Tuning a minibinder against an archaeal SprT-like protein

A phenylalanine on one of the target's helices stands out at this site, with several side chains of the starting binder gathered around it. The target is an archaeal SprT-like domain-containing protein, possibly just one domain of it, and the binder has 66 residues. Structures and binding effects alike are computed, and none has been checked by experiment.

Target: MEQKLQEIFNHYNKKYRLNLKLILNPFTKIGGGAYFTGMTKTITIHLQRLLTYYHNSPTFRKRIGKIDVNILPIFALLHEFKHAIERCKDADEYDYKYFSFTGNYHKNPAELEADAFARKELNKWI

Starting binder: MKITDEEFIKMIKEGGNPSRGYVIIKRELGLTTEEMKEYLIALYKKADIPYSSEEEIFSKFLKPPF

Co-folded model of the target and the binder:
């Protein structure tokens, strides 16, 4: 899985010229299963935390639909890439729109757009 | 939209969505990213919030909440 995620990461990082970093399975207790950190231009994926979050969050499963657990890390990576792509266009406006949103996290327009991108791109890798 | 330094300090100390405070204050004050970094360092010192490094301070902002 880790080698596959690295291959996909390298493809999109080159395609969109994002100059991102990928961290897989960090030893830290901080953060969820997958996230993009704008200030450090880093995508982080923790495979076990991602799986645990998927199983323990009905709201997440409702938002993204049923996904094979062997495909879930690829979906998560593609989801985080969409955040990076949009932030690259206008970081200040992206950050303001994303982080000033006060509604349910799962209804953030940026989260929904990232899900849609991930669903579309996922077919290229499965 | 406005928040005070005291409200922002509370968000940082008590986990009250500090990334939201960050983007609101940055826009309110019209700061560049580098100016905002200086602002955060000064705010941590003013509020006597402990940190190991400036990078530790910056790493806490612009992350999705969980």

Every change is in the binder, and each round is compared with the baseline, the best design so far.

Round 1, Ser19→Lys/Leu62→Phe/Phe66→Leu, is predicted to bind more weakly. In the starting design, Ser19 on the second helix rests against the target's Phe99, Leu62 lies in a loop against target Met39, Asp95 and Phe99, and the terminal Phe66 only grazes the surface. The variant cannot be placed reliably, so its contacts offer no explanation.

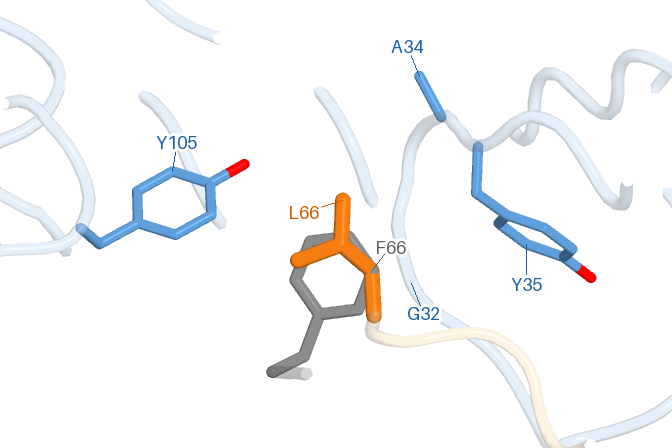
Phe66→Leu near target Gly32, Ala34 and Tyr105, with the old side chain gray, the new one orange and target residues blue. The close-ups each come from a single predicted structure, whose polar contacts are dashed; the description keeps to bonds found in a majority of the models.

Round 2 brings Ser19→Asp/Phe58→Ser/Leu62→Gln, and predicted binding is much weaker. Phe58, on the fourth helix, and Leu62 both cover the target's Met39, so making them polar plausibly removes hydrophobic packing. With the pose again uncertain, that remains a guess.

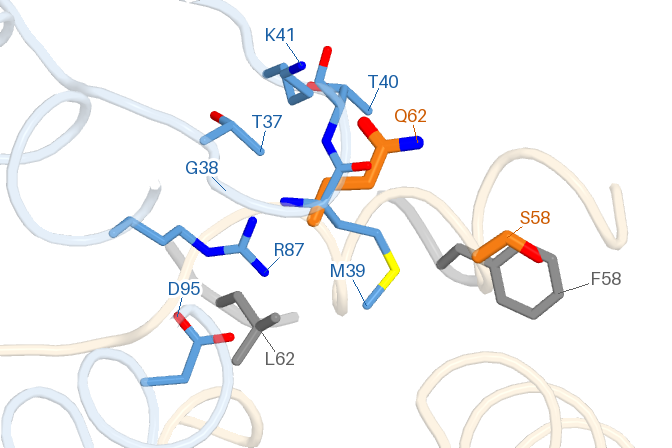
Leu62→Gln and Phe58→Ser near target Thr37, Gly38 and Met39, with the variant laid onto the earlier design's pose.

With Ser53→Asp/Pro64→Tyr, round 3 is predicted to bind much more tightly. Loop position 53 has no lasting target contact either way. Pro64, in the binder's short strand, lay against target Tyr35. Tyr64 instead reaches target Phe36, His83, Arg87, Tyr94, Tyr98 and Phe99, hydrogen bonds to Asp95, and pairs its backbone with Phe36. Binder Phe66 also gains a backbone hydrogen bond with target Ala34.

Proline has no backbone NH to donate, so replacing it probably helps the strands pair while supplying a ring for an aromatic pocket. The contacts point to Tyr64, though it is not tested alone. Both changes enter the baseline.

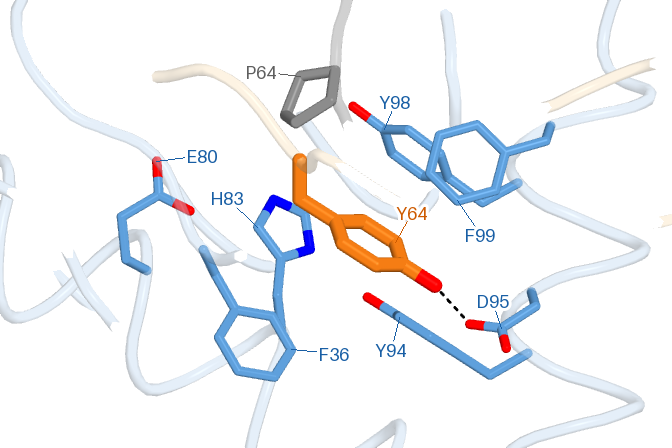
Pro64→Tyr among target Phe36, His83, Tyr94, Asp95, Tyr98 and Phe99.

Round 4, Met11→Glu/Ile57→Leu/Lys63→Arg, is predicted to bind more tightly. Helical positions 11 and 57 make no consistent contact before or after, and Arg63 lies along target Tyr35 and Thr37 as the lysine did. Arginine's flat guanidinium group may suit a tyrosine neighbor, but the contacts do not explain the gain. All three changes are carried forward.

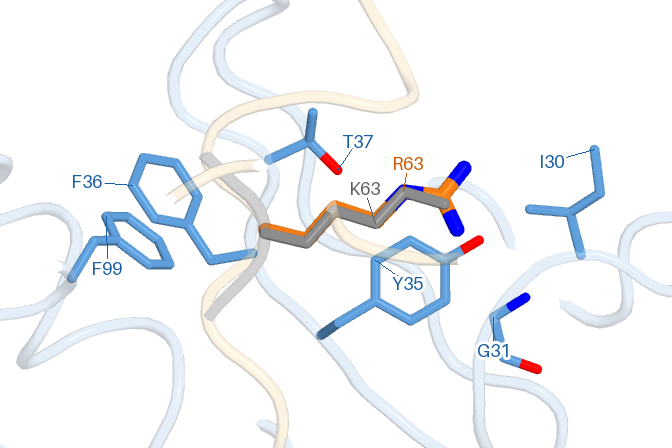
Lys63→Arg beside target Tyr35 and Thr37.

Round 5 tries Glu11→Leu/Glu28→Asp/Tyr64→Lys and comes out much weaker in predicted binding. Positions 11 and 28 stay off the interface. Lys64 keeps the backbone pairing and forms a salt bridge with target Asp95, but loses side-chain packing on Phe36 and Arg87 and puts a positive charge near that arginine. The salt bridge seems poor compensation for the ring.

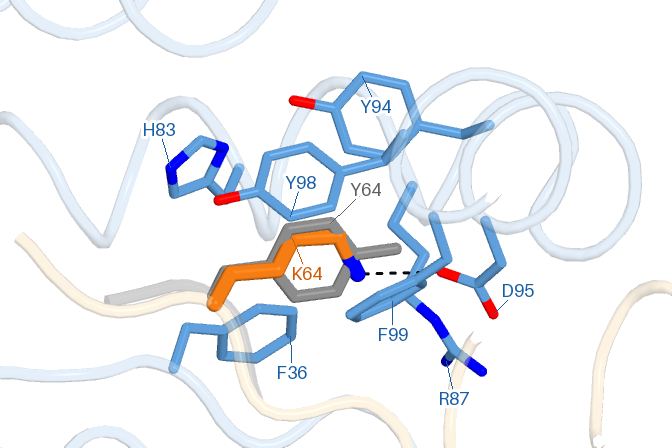
Tyr64→Lys with target Phe36, Arg87 and Asp95.

For round 6, Phe58→Val/Pro65→Trp, the prediction is weaker binding. Val58 still touches target Met39, although binder Tyr22 no longer does. Trp65 keeps the proline's backbone hydrogen bond to target Tyr105 but trades packing on that ring for Ile30, Gly31, Gly32 and Tyr35. Losing proline's rigidity or shrinking position 58 could outweigh the wider contact.

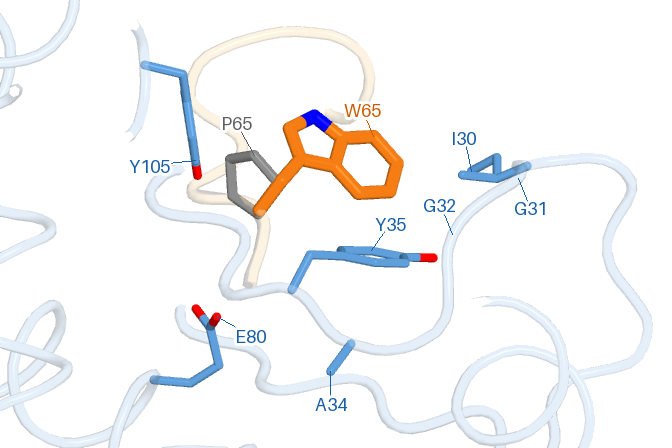
Pro65→Trp near target Ile30, Gly31, Gly32, Tyr35 and Tyr105.

Round 7, Ser19→Leu/Lys26→Glu, is predicted to bind much more weakly. Lys26, on the second helix, forms a salt bridge with target Asp92, and glutamate would put like charges together there. Leucine might also crowd target Phe99. No dependable pose emerges to confirm either idea.

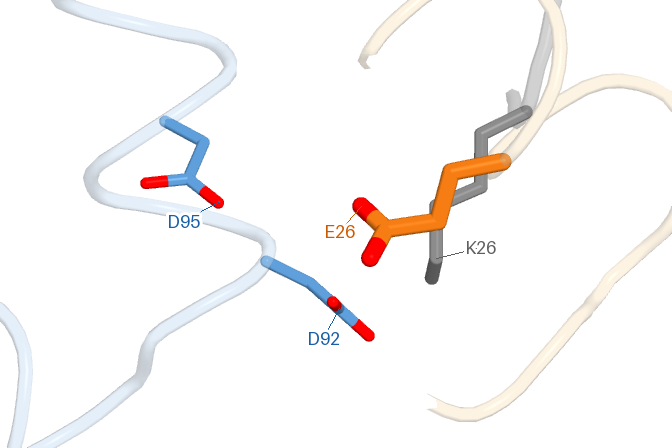
Lys26→Glu near target Asp92 and Asp95.

In round 8, Phe61→Gly/Tyr64→Arg gives much weaker predicted binding. Arg64 behaves like the lysine, bridging to target Asp95 while sitting near the like-charged Arg87 and giving up packing on Phe36. Gly61 loses a light touch on target Thr37 and Met39 and may loosen the loop. Binder Phe66 also drops a backbone hydrogen bond to target Glu80. A cation again looks ill suited to this pocket.

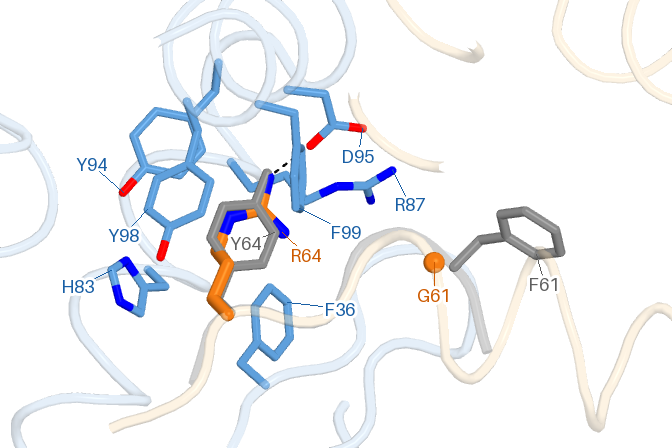
Tyr64→Arg and Phe61→Gly, with target Phe36, Arg87, Asp95 and Phe99.

Round 9 pairs Val23→Ala/Phe58→Tyr, and the design is expected to bind more weakly. Val23, on the second helix, fits against target Asp95, Tyr96 and Phe99, whereas alanine reaches only Asp95. Tyr58 stays on target Met39. Lost cover over the two aromatic rings is the visible cost, though the tyrosine may contribute.

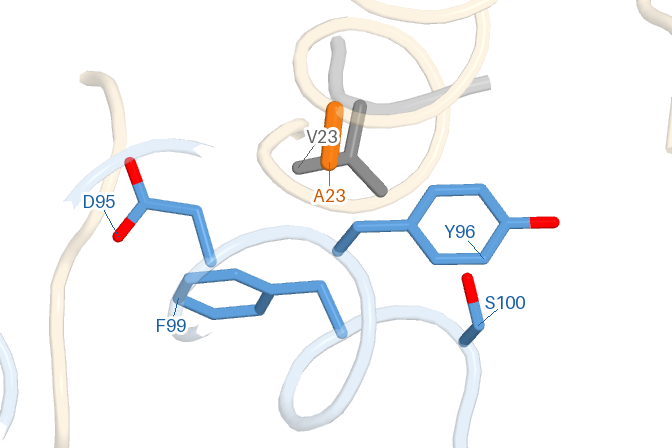
Val23→Ala facing target Asp95, Tyr96 and Phe99.

Asn17→Met/Arg20→Gln/Lys60→Pro, in round 10, also weakens predicted binding. Gln20 sits more closely on target Phe99 than the arginine did, while positions 17 and 60 lose faint contacts with target Phe99 and Ile30, respectively. These small shifts explain little. Proline may disturb the end of the fourth helix.

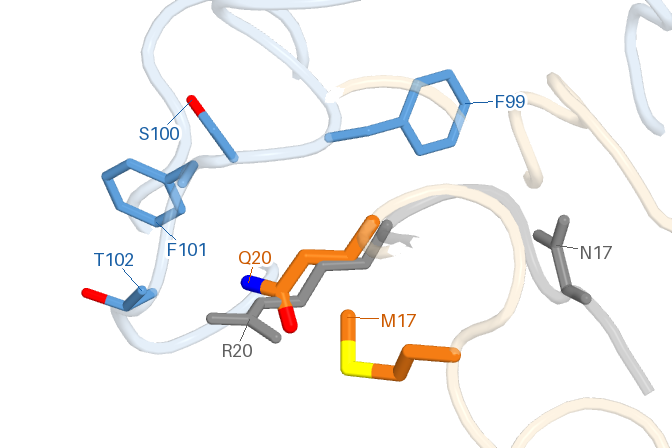
Arg20→Gln and Asn17→Met near target Phe99 and Ser100.

Round 11, Ser19→Asn/Val23→Thr/Arg63→Asp, is predicted to bind much more weakly. Asn19 stays on target Phe99, but Thr23 loses that ring, keeping Asp95 and Tyr96. Asp63 hydrogen bonds to target Thr37 in place of the arginine's packing along Tyr35 and Thr37. Both of these polar replacements cover less aromatic surface, which probably matters more than the new bond.

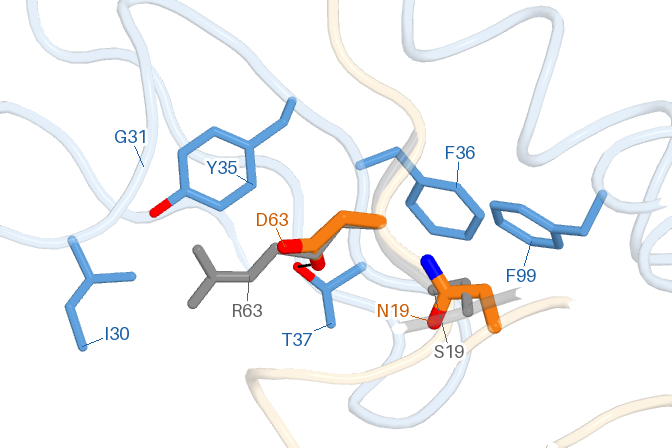
Arg63→Asp and Ser19→Asn with target Tyr35, Thr37 and Phe99.

Round 12 introduces Arg20→Met/Tyr64→Met, with weaker binding predicted. Met20 only brushes the target around Phe99. Met64 retains the backbone pairing and much of the pocket, but loses packing on target Phe36 and Arg87 and the hydrogen bond to Asp95. The drop is smaller than in the lysine and arginine rounds, consistent with a neutral chain being better tolerated, although the accompanying changes differ.

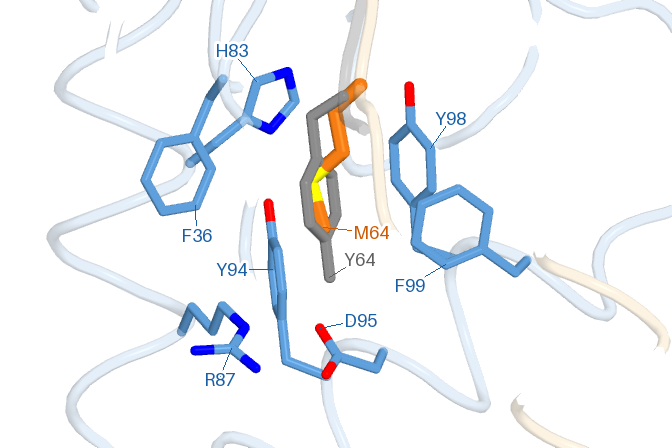
Tyr64→Met among target Phe36, His83, Tyr94, Asp95 and Tyr98.

Round 13, Phe58→Tyr/Phe61→Leu, is expected to bind more weakly. Tyr58 keeps its contact with target Met39, and Leu61 settles against that methionine where the phenylalanine only skimmed it. The contacts leave the loss unexplained.

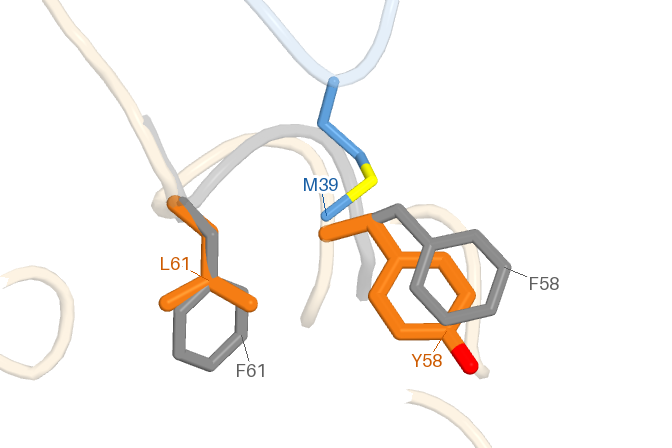
Phe61→Leu and Phe58→Tyr beside target Met39.

For round 14, Leu62→Phe/Tyr64→Phe/Phe66→Leu, predicted binding falls sharply. Phe62 keeps leucine's neighbors and its backbone bond with target Gly38. Phe64 packs like tyrosine but has no hydroxyl for target Asp95. In the baseline, Phe66 occupies a largely hydrophobic pocket of target Ala34, Leu50, Phe60, Leu72, Phe75, Ala76 and His79. Leu66 adds a backbone hydrogen bond to the target's Arg63 but no longer reaches Leu50 or Leu72, suggesting that it underfills the pocket.

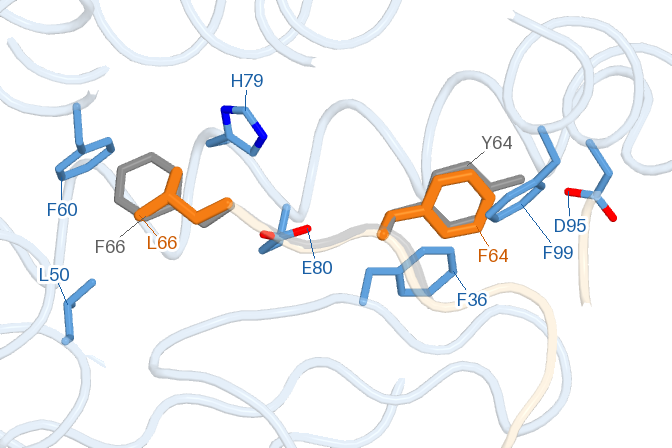
Phe66→Leu and Tyr64→Phe with target Phe36, Leu50, Phe60, His79 and Asp95.

Round 15, Phe58→Ala/Phe66→Leu, is predicted to bind more weakly. Leu66 again falls short of target Leu50 and Leu72. Ala58 still touches target Met39, but binder Lys37 loses its contact there. Thinner packing at either spot could be responsible.

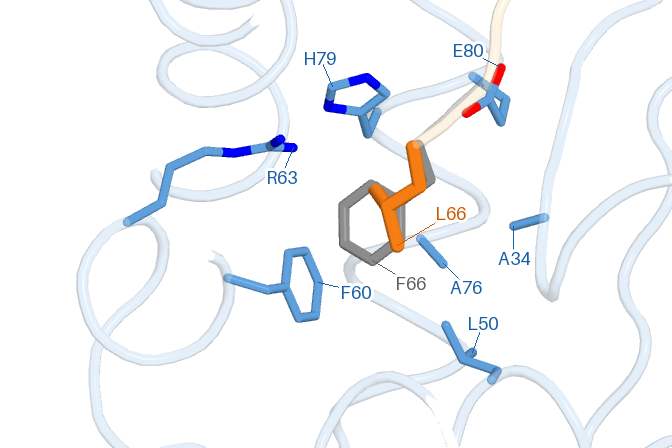
Phe66→Leu among target Ala34, Leu50, Phe60, Ala76 and His79.

In round 16, Leu62→Phe/Phe66→Leu is predicted to bind much more weakly. Positions 62 and 66 make the same contacts as in round 14, and Tyr64 is intact, so a large drop does not require losing its hydroxyl. The milder loss in round 15 hints that Phe62 has a cost of its own, perhaps from bulk, though its contacts reveal no cause.

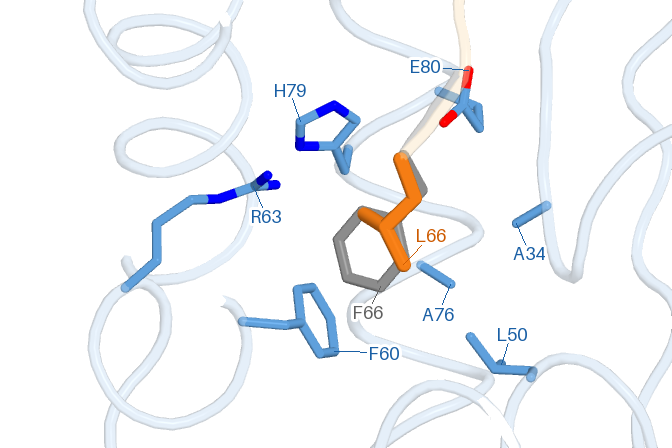
Phe66→Leu with target Leu50, Phe60, Arg63, His79 and Glu80.

The best design overall is the one from round 4, carrying Met11→Glu/Ser53→Asp/Ile57→Leu/Lys63→Arg/Pro64→Tyr. It has a confidently modeled interface and is predicted to bind much more tightly than the starting binder.

Final binder: MKITDEEFIKEIKEGGNPSRGYVIIKRELGLTTEEMKEYLIALYKKADIPYSDEEELFSKFLRYPF

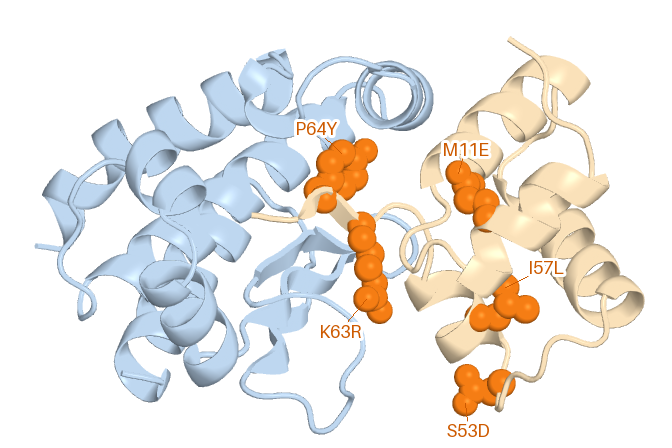
The whole final complex, with the target pale blue, the binder pale orange and side chains that differ from the start as orange spheres.

The predictions favor a binder whose tail pairs with the target backbone at Ala34, Phe36 and Gly38 and fills two pockets with aromatic rings. Binder position 64 suits tyrosine, set among the target's aromatics and hydrogen bonded to Asp95, and position 66 suits phenylalanine, which reaches target Leu50 and Leu72. Around them, the favored binder has leucine at 62 and phenylalanine at 58 over target Met39, a long side chain such as arginine at 63 along target Tyr35, and proline at 65 against target Tyr105. Its second helix offers a small Ser19 and a hydrophobic Val23 to target Phe99, with Lys26 and Arg27 meeting target Asp92 and Glu93.

The predictions disfavor proline or a positive charge at binder position 64, leucine at 66, bulkier or polar residues at 62, smaller or polar ones at 23, and acids at 26 or 63. Since every round combines changes, these preferences are inferred, and the support is strongest at positions 64 and 66.